Student: The site on this target, a peptidase M15A C-terminal domain-containing protein from Pseudomonadota, poses a mixed problem: greasy helical surface sits beside acids and an arginine. How can one small binder satisfy both? Here are the two chains.
Target sequence: MYQCEHFKIQELVPPAIFEACGEGAWELLDERLLITLDRLRKLYGPITVNNWHVGQEREWSGLRTPESPFYSPTSQHTFGRAADCIFHRTDAESVRKHILADHDDPNFDLIGGIELGTSWLHFDVRNCERIKAFHP
Starting binder: MKLKSVLKAKKPDYIDDIQEELSKQGYGTAFPNKPGRLVVRSWDDLSKILSFKYDEKTGEFVLIKEN

Computed backbone of the complex, before any changes:
């Protein structure tokens, strides 16, 4: 079981999942997502995914369950493969450009999908041969 | 519960199809970075986590751990 060096589990799952599972919730997330989150954190500095654990509003930027207003049964978030990231020292467009310029870079090689045109970086680790860039 | 029928019908090569089908049946799933492993939980019982390993001889996911 992989656990992030740079993220608490509360940052990656909604409150009900943390309440029910505690640290066991690491098993509900794809290990490729967790490895990539640590890589991006080391490269770009602090990242916000969820922040409900410090009294703020983000609960659904990692794992999603049917309780989420953004839930889809086929979303990469539902499969534990996606994170919506806010970078504090850079912007999402700069990170997208780096990823798309060199997907074979070991820091990015597990990324299967990225979302274009948003102020956050959605990335996921979907199974695919080539990275997919798409609009929401 | 339909979990066993889905697990018997799928090989690890169809991981996305397995996750999609299980999600539609009310299960959260993850594939850890270990070949042939599947973690499953019911949205109706958030405290219970089931771990499976794919057995290539039988073509089935076999339960190996239950919390």
């Amino acid at each position: 079981m992989y656990q992030c060096e740079h993220f608490k589990i509360q940052e990656l799952v909604p409150p009900a999942i943390f309440e029910a599972c505690g640290e066991g919730a690491w098993e509900l997330l794809d290990e490729r997502l967790l490895i990539t989150l640590d890589r991006l954190r080391k490269l770009y500095g602090p990242i916000t995914v969820n922040n409900w654990h410090v009294g703020q509003e983000r609960e659904w930027s990692g794992l999603r369950t049917p309780e989420s207003p953004f839930y889809s049964p086929t979303s990469q978030h539902t499969f534990g493969r996606a994170a919506d990231c806010i970078f504090h020292r850079t912007d999402a467009e700069s990170v997208r450009k780096h990823i798309l310029a060199d997907h074979d870079d070991p820091n990015f090689d597990l990324i299967g999908g990225i979302e274009l045109g948003t102020s956050w970086l959605h990335f996921d680790v979907r199974n695919c041969e080539r990275i997919k860039a798409f609009h929401p | 519960m339909k979990l066993k029928s889905v697990l018997k019908a799928k090989k690890p090569d169809y991981i996305d199809d397995i996750q999609e089908e299980l999600s539609k049946q009310g299960y959260g799933t993850a594939f850890p970075n270990k070949p042939g492993r599947l973690v499953v939980r019911s949205w109706d019982d958030l405290s219970k986590i089931l771990s499976f390993k794919y057995d290539e001889k039988t073509g089935e996911f076999v339960l190996i751990k239950e919390n």

Tutor: By matching each patch with its own chemistry. Keep in mind that all the binding effects we discuss come from a model that predicts structures, not from a laboratory experiment. In the starting model, the binder's helix 2 handles the polar side: Asp16 forms a salt bridge with the target's Arg81, and Ser23 hydrogen-bonds to its Tyr71 and the backbone of its Pro73. Binder Leu46 covers the target's Ala16 and Ile17, while Trp43 lies against its Thr65 and Pro66.

Student: The first design carries Y14F. Tyr14 is in a loop and has no steady contact with the target. Does losing its hydroxyl matter?

Tutor: Predicted binding is unchanged, so the starting design remains the incumbent. Phe14 makes no steady target contact either, which probably explains the flat result.

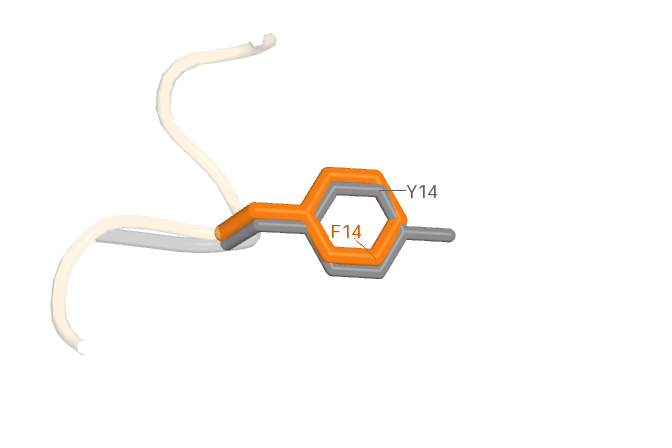
Close-up of Y14F, with the old side chain in gray and the new one in orange; no target residue is near enough to be drawn. These views use one predicted model apiece and draw its polar contacts as dashes; the description keeps to bonds found in a majority of the models.

Student: Next come Q19M and E20F, both on helix 2. Gln19 rests on the target's Phe79 and hydrogen-bonds to its Arg81; Glu20 lies against its Thr74.

Tutor: The pair leaves predicted binding unchanged, and the incumbent stays. Met19 still covers Phe79 and Arg81 but gives up the hydrogen bond, while Phe20 keeps the Thr74 contact. Retained surface contact may offset the lost polarity, though the two effects can't be separated.

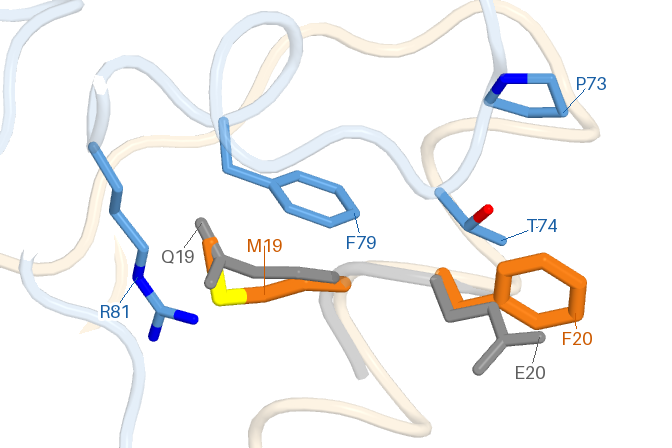
Close-up of Q19M and E20F beside the target's Pro73, Thr74, Phe79 and Arg81.

Student: A30T alters strand 1, where Ala30 touches the target's Leu28. Is there room for a slightly larger, more polar residue?

Tutor: The mutation ranks about level with the incumbent, which is kept. The model doesn't place Thr30 with confidence, so its contacts can't explain much; the site appears to tolerate the change.

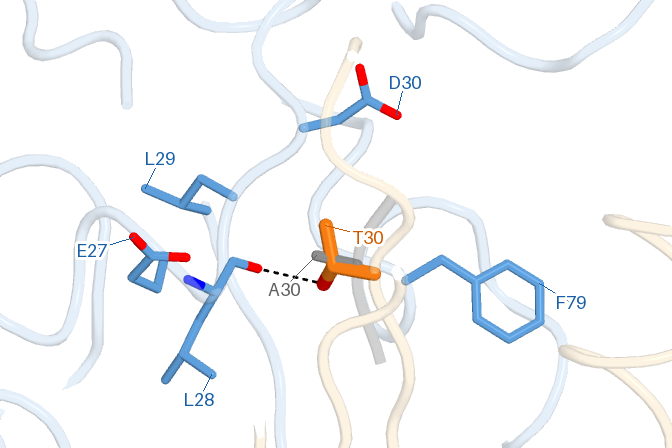
Close-up of A30T near the target's Glu27, Leu28, Leu29, Asp30 and Phe79.

Student: R41I is also a single mutation. Arg41, on strand 2, lays its long charged side chain against the target's Leu28.

Tutor: This design ranks far better and becomes the new incumbent, carrying Ile41 forward. Ile41 meets the same Leu28, so the likely gain is one of character: a greasy side chain suits leucine better than a charged one. Elsewhere in the model, binder Arg37 now forms a salt bridge with the target's Glu27, and Leu46 reaches its Ala20.

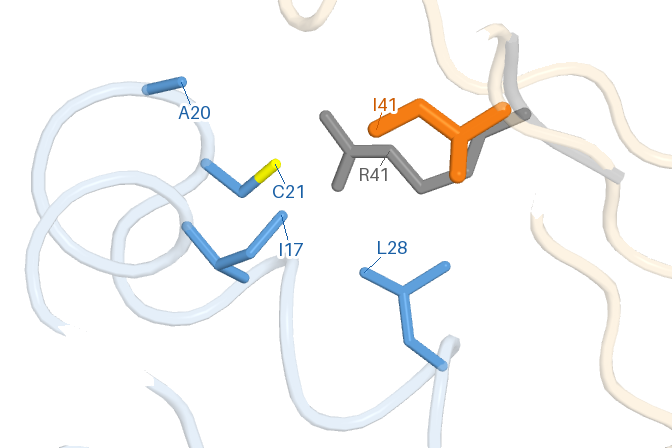
Close-up of R41I facing the target's Ile17, Ala20, Cys21 and Leu28.

Student: On that background, L46F and I49V go in together. Leu46 covers the target's Ala16, Ile17 and Ala20, and Ile49, on strand 3, touches its Cys21.

Tutor: Predicted binding is unchanged, so neither mutation is kept. Phe46 holds Ala16 and Ile17 and extends to Thr65 and Glu67, but loses Ala20. Val49 only grazes Cys21, perhaps because it is shorter. Gains and losses may cancel.

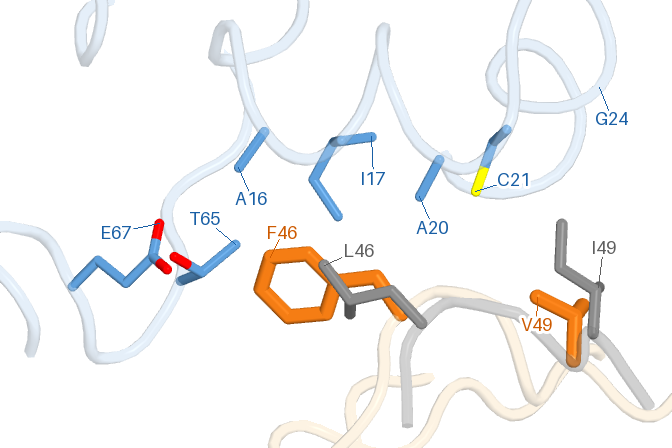
Close-up of L46F and I49V among the target's Ala16, Ile17, Ala20, Cys21, Gly24, Thr65 and Glu67.

Student: Now a triple: Q19M, K34H and R37H. Gln19 has its Phe79 and Arg81 contacts, Lys34 just reaches the target's Glu31, and Arg37 holds the salt bridge with Glu27.

Tutor: Despite three changes, the design ranks about the same, and the incumbent stands. Met19 again rests on Phe79 and Arg81, His34 stays at the fringe of Glu31, and His37 has no steady target contact. The Glu27 salt bridge is therefore lost without a predicted penalty in this combination, which suggests that it isn't decisive.

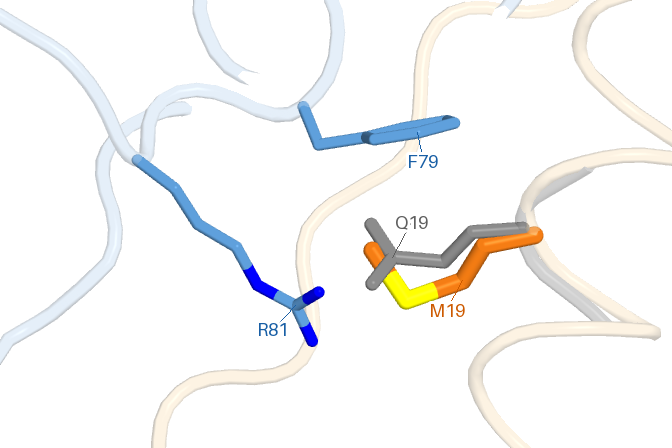
Close-up of Q19M with the target's Phe79 and Arg81.

Student: I15T and E20P return to helix 2. Ile15 only brushes the target's Asn127, while Glu20 lies against Thr74 and Phe79.

Tutor: The pair is expected to hurt badly: it ranks far worse and is dropped. Thr15 still brushes Asn127, but Pro20 has no steady target contact, and Asp16 loses its hydrogen bond to Asn127. Proline fits poorly inside helices, so E20P is the likelier culprit, though it isn't tested alone.

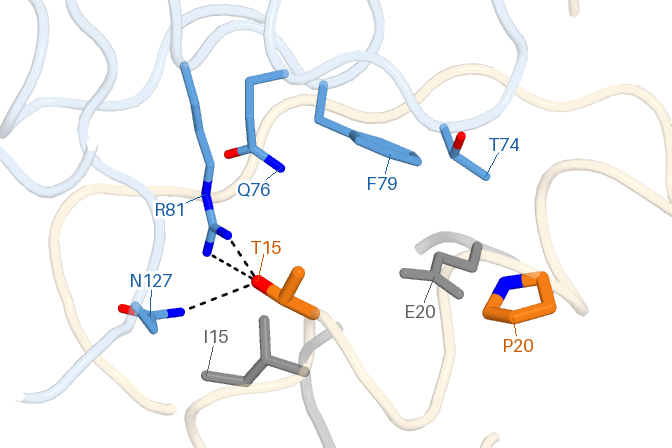
Close-up of I15T and E20P with the target's Thr74, Gln76, Phe79, Arg81 and Asn127.

Student: Next is K2I with P32N and N33K. Lys2 has no steady target contact. Pro32 makes a backbone-to-backbone hydrogen bond with the target's Glu31, and Asn33 sits at the edge of that residue.

Tutor: Together they rank better, and all three join Ile41 in the new incumbent. Asn32 hydrogen-bonds to Glu31 and rests against it, Lys33 shifts to the margin of Asn127, and Ile2 remains out of contact. A polar Asn beside Glu31 is a plausible source of the gain, but the trio can't be untangled.

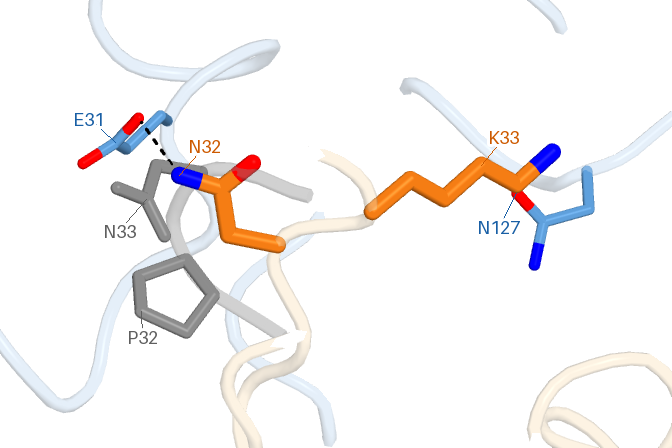
Close-up of P32N and N33K near the target's Glu31 and Asn127, with the old binder laid onto the new pose.

Student: V39A and L46Y come next. Val39 rests on the target's Glu27; Leu46 now covers Ile17 and Ala20.

Tutor: Predicted binding is unchanged, and the incumbent holds. Ala39 keeps its Glu27 contact. Tyr46 covers Ala16, Ile17 and Ala20 and adds hydrogen bonds to Thr65 and Glu67. Its ring and hydroxyl suit this mixed patch, yet the extra contacts bring no predicted gain here.

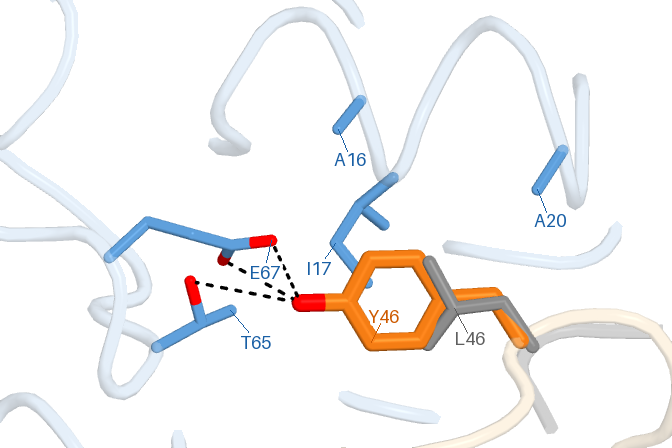
Close-up of L46Y among the target's Ala16, Ile17, Ala20, Thr65 and Glu67.

Student: L46Y appears again, now with T29S and D44K. Thr29 skims the target's Thr78 and Phe79, and Asp44 touches nothing steadily.

Tutor: Again the ranking barely moves, and nothing is carried forward. Tyr46 repeats its contacts, Ser29 skims the same two residues, and Lys44 stays free of the target. Lys65 loses its salt bridge with Glu27, which may offset some of what Tyr46 adds.

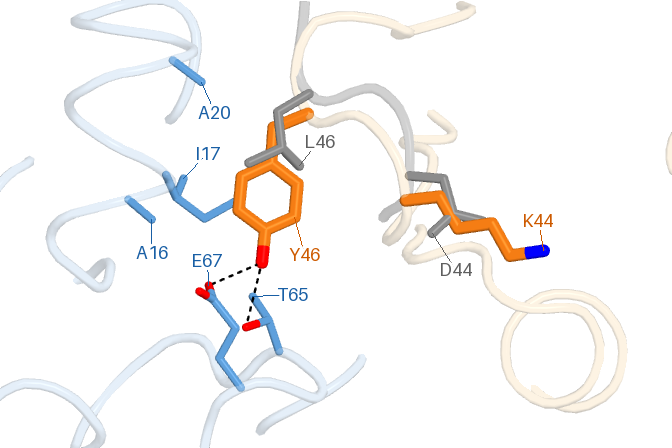
Close-up of L46Y and D44K, with the target's Ala16, Ile17, Ala20, Thr65 and Glu67.

Student: What about F31E with I49V? Phe31, on strand 1, comes just within reach of the target's Asp30, while Ile49 touches Cys21 and Gly24.

Tutor: This design ranks worse, so the incumbent keeps both old residues. Glu31 of the binder puts a negative charge close to the target's negative Asp30, and Val49 has no steady contact. Like-charge repulsion is a reasonable suspect, with the weaker Val49 a possible contributor.

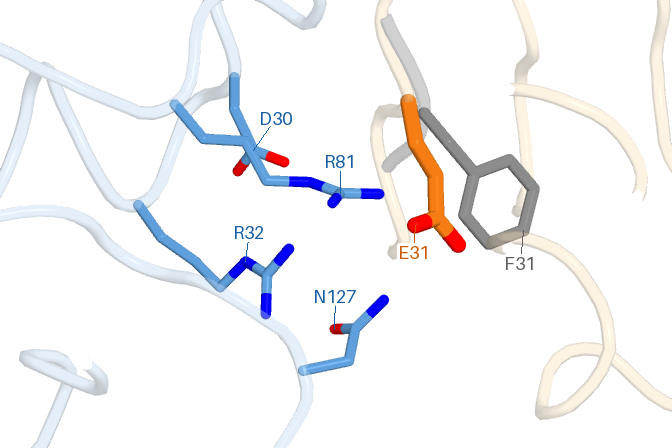
Close-up of F31E near the target's Asp30, Arg32, Arg81 and Asn127.

Student: E20D and A30L are paired next. Glu20 lies on Thr74 and Phe79; Ala30 touches Leu28 and Leu29.

Tutor: Predicted binding is much reduced, and both are rejected. Leu30 actually gains a contact with the target's Asp30, but Asp20 only skims Thr74 and Phe79. Aspartate keeps glutamate's charge on a shorter side chain, so lost reach may matter; the added bulk at 30 can't be cleared either.

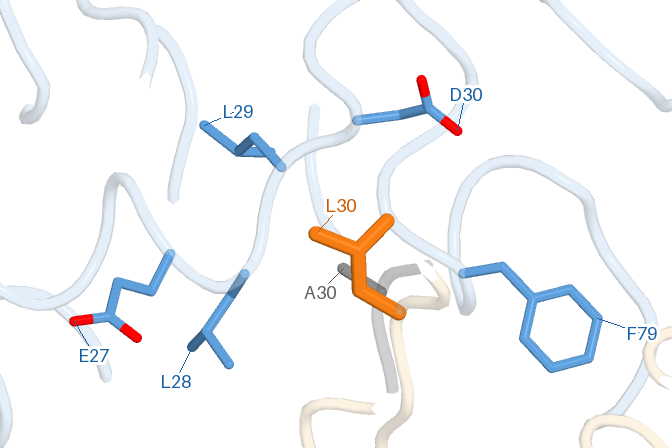
Close-up of A30L with the target's Glu27, Leu28, Leu29, Asp30 and Phe79.

Student: Now L3I, L46Y and I49M. Leu3 has no steady target contact, Leu46 covers Ile17 and Ala20, and Ile49 meets Cys21 and Gly24.

Tutor: The trio ranks level with the incumbent, which stays. Ile3 remains out of contact, Tyr46 makes its familiar contacts with the greasy patch, Thr65 and Glu67, and Met49 swaps Gly24 for Leu28. One greasy residue replacing another at 49 fits a neutral result.

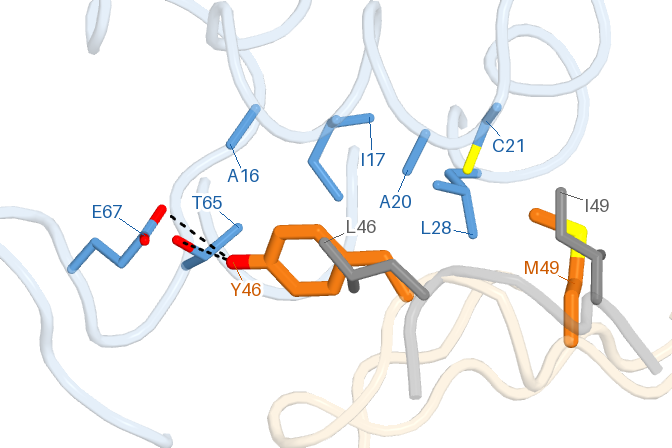
Close-up of L46Y and I49M beside the target's Ala16, Ile17, Ala20, Cys21, Leu28, Thr65 and Glu67.

Student: D16I, E20D and L46N touch three contact positions. Asp16 has its Arg81 salt bridge and Asn127 hydrogen bond, Glu20 covers Thr74 and Phe79, and Leu46 covers Ile17 and Ala20.

Tutor: The design ranks far worse, leaving the incumbent in place. Ile16 keeps only contact with Asn127, Asp20 skims Phe79, and Asn46 retains Ile17 alone. Losing the charge pair with Arg81 likely contributes, but all three positions lose contacts, so the blame is shared.

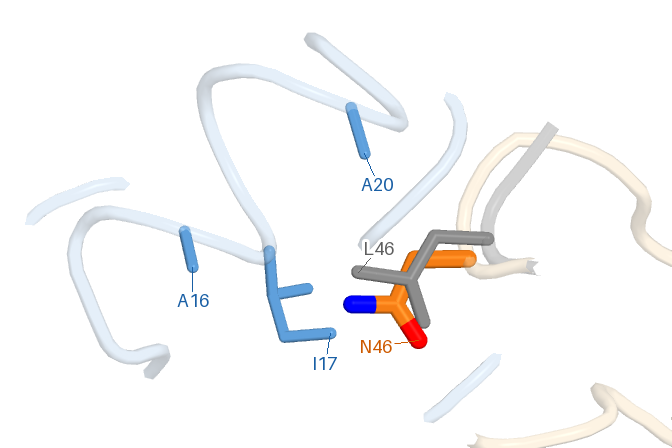
Close-up of L46N at the target's Ala16, Ile17 and Ala20.

Student: A9G and L46Y make the next pair. Ala9 sits in a loop away from the target, and Leu46 rests on Ile17 and Ala20.

Tutor: This one ranks better, so Gly9 and Tyr46 enter the incumbent. Tyr46 covers Ala16, Ile17 and Ala20 and hydrogen-bonds to Thr65 and Glu67, much as before; Gly9 makes no steady contact. Since L46Y sits in three neutral combinations, contacts alone don't explain the gain, and A9G's share remains open.

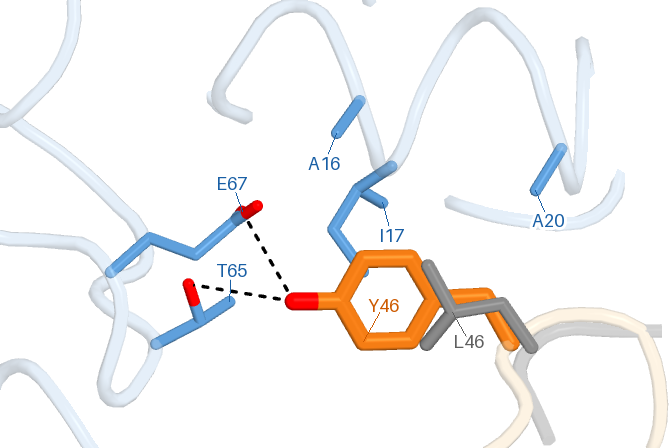
Close-up of L46Y with the target's Ala16, Ile17, Ala20, Thr65 and Glu67.

Student: T29S now stands alone. Thr29 just skims Thr78 and Phe79.

Tutor: Predicted binding is unchanged, and Thr29 stays. Ser29 skims the same residues, so removing one methyl group at this edge seems to matter little.

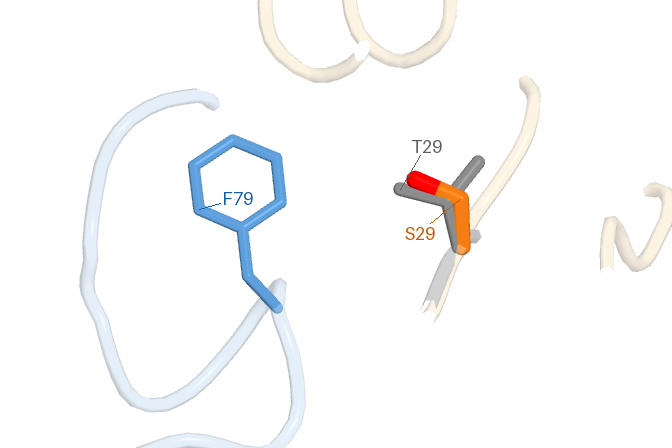
Close-up of T29S near the target's Phe79.

Student: Q19E comes with R37H. Gln19 rests on Phe79 and hydrogen-bonds to Arg81, while Arg37 now only skims the target's Met1 and Glu27. Could a negative charge beside Arg81 help?

Tutor: The pair is expected to hurt: it ranks worse and is discarded. Glu19 does form a salt bridge with Arg81 and keeps Phe79, but His37 has no steady contact and Asn32 no longer rests against Glu31. The contacts don't settle the cause; a new salt bridge evidently doesn't guarantee a better prediction.

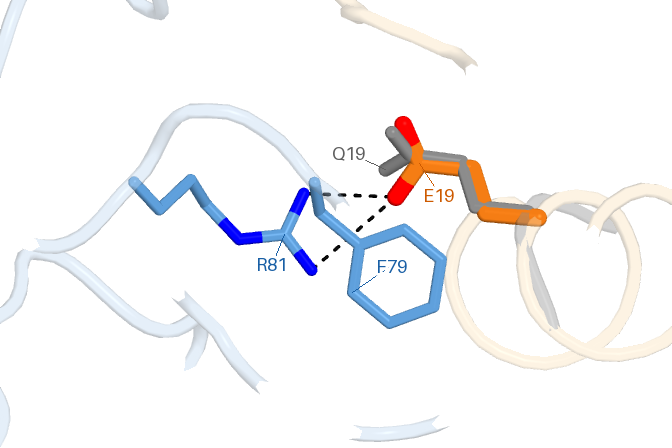
Close-up of Q19E with the target's Phe79 and Arg81.

Student: L3I reappears, this time with L50W. Neither Leu3 nor Leu50 has a steady target contact.

Tutor: The design ranks better and replaces the incumbent, with Ile3 and Trp50 added. Neither new residue touches the target steadily, and the model even loses Ile49's contact with Cys21 and Lys65's salt bridge with Glu27. The interface offers no explanation; an effect within the binder is possible but unproven.

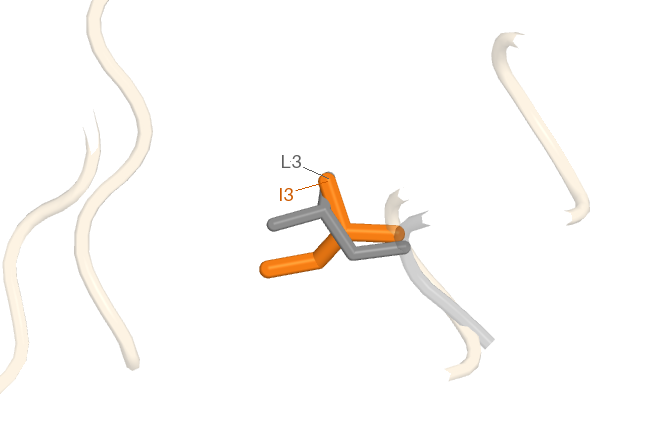
Close-up of L3I, with no target residue near enough to be drawn.

Student: So which design finishes best, and what does it carry?

Tutor: That last one, predicted to rank far better than the start. It combines K2I, L3I, A9G, P32N, N33K, R41I, L46Y and L50W.
Final binder: MIIKSVLKGKKPDYIDDIQEELSKQGYGTAFNKKPGRLVVISWDDYSKIWSFKYDEKTGEFVLIKEN

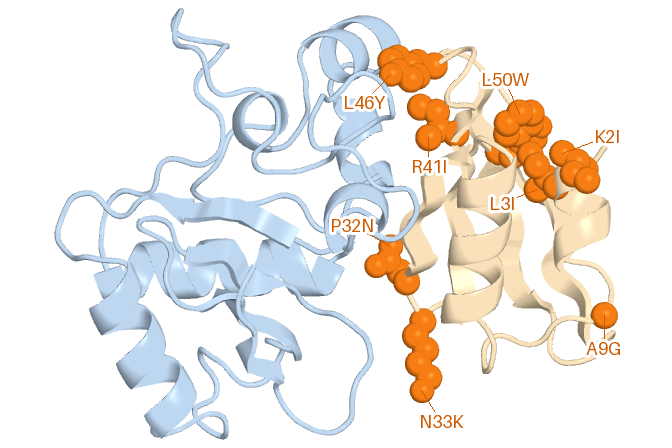
The whole final complex, with the target in pale blue, the binder in pale orange and the side chains that differ from the start as orange spheres.

Student: What, then, does this target want from a binder?

Tutor: The predictions favor a greasy residue at 41 against the target's Leu28, the clearest lesson because R41I is tested alone. At 46 they favor a side chain that covers Ala16, Ile17 and Ala20; Leu, Phe and Tyr all serve, and Tyr adds polar contacts with Thr65 and Glu67, though its own benefit is unproven.

On helix 2, keep Asp16 for Arg81 and Asn127, and Ser23 for Tyr71 and Pro73, which no mutation tests. Position 20 seems to need reach toward Thr74: Glu and Phe keep it, while Asp and Pro appear only in designs that fall far behind, always with partners. Position 19 accepts Gln or Met; Glu is doubtful.

Near Glu31, Asn32 looks favorable as part of its trio. Small residues suit position 30, where Leu is suspect. Avoid placing an acid at 31, close to Asp30. Salt bridges to Glu27 look dispensable, and the gains that arrive with mutations far from the interface are a reminder that contacts don't tell the whole story.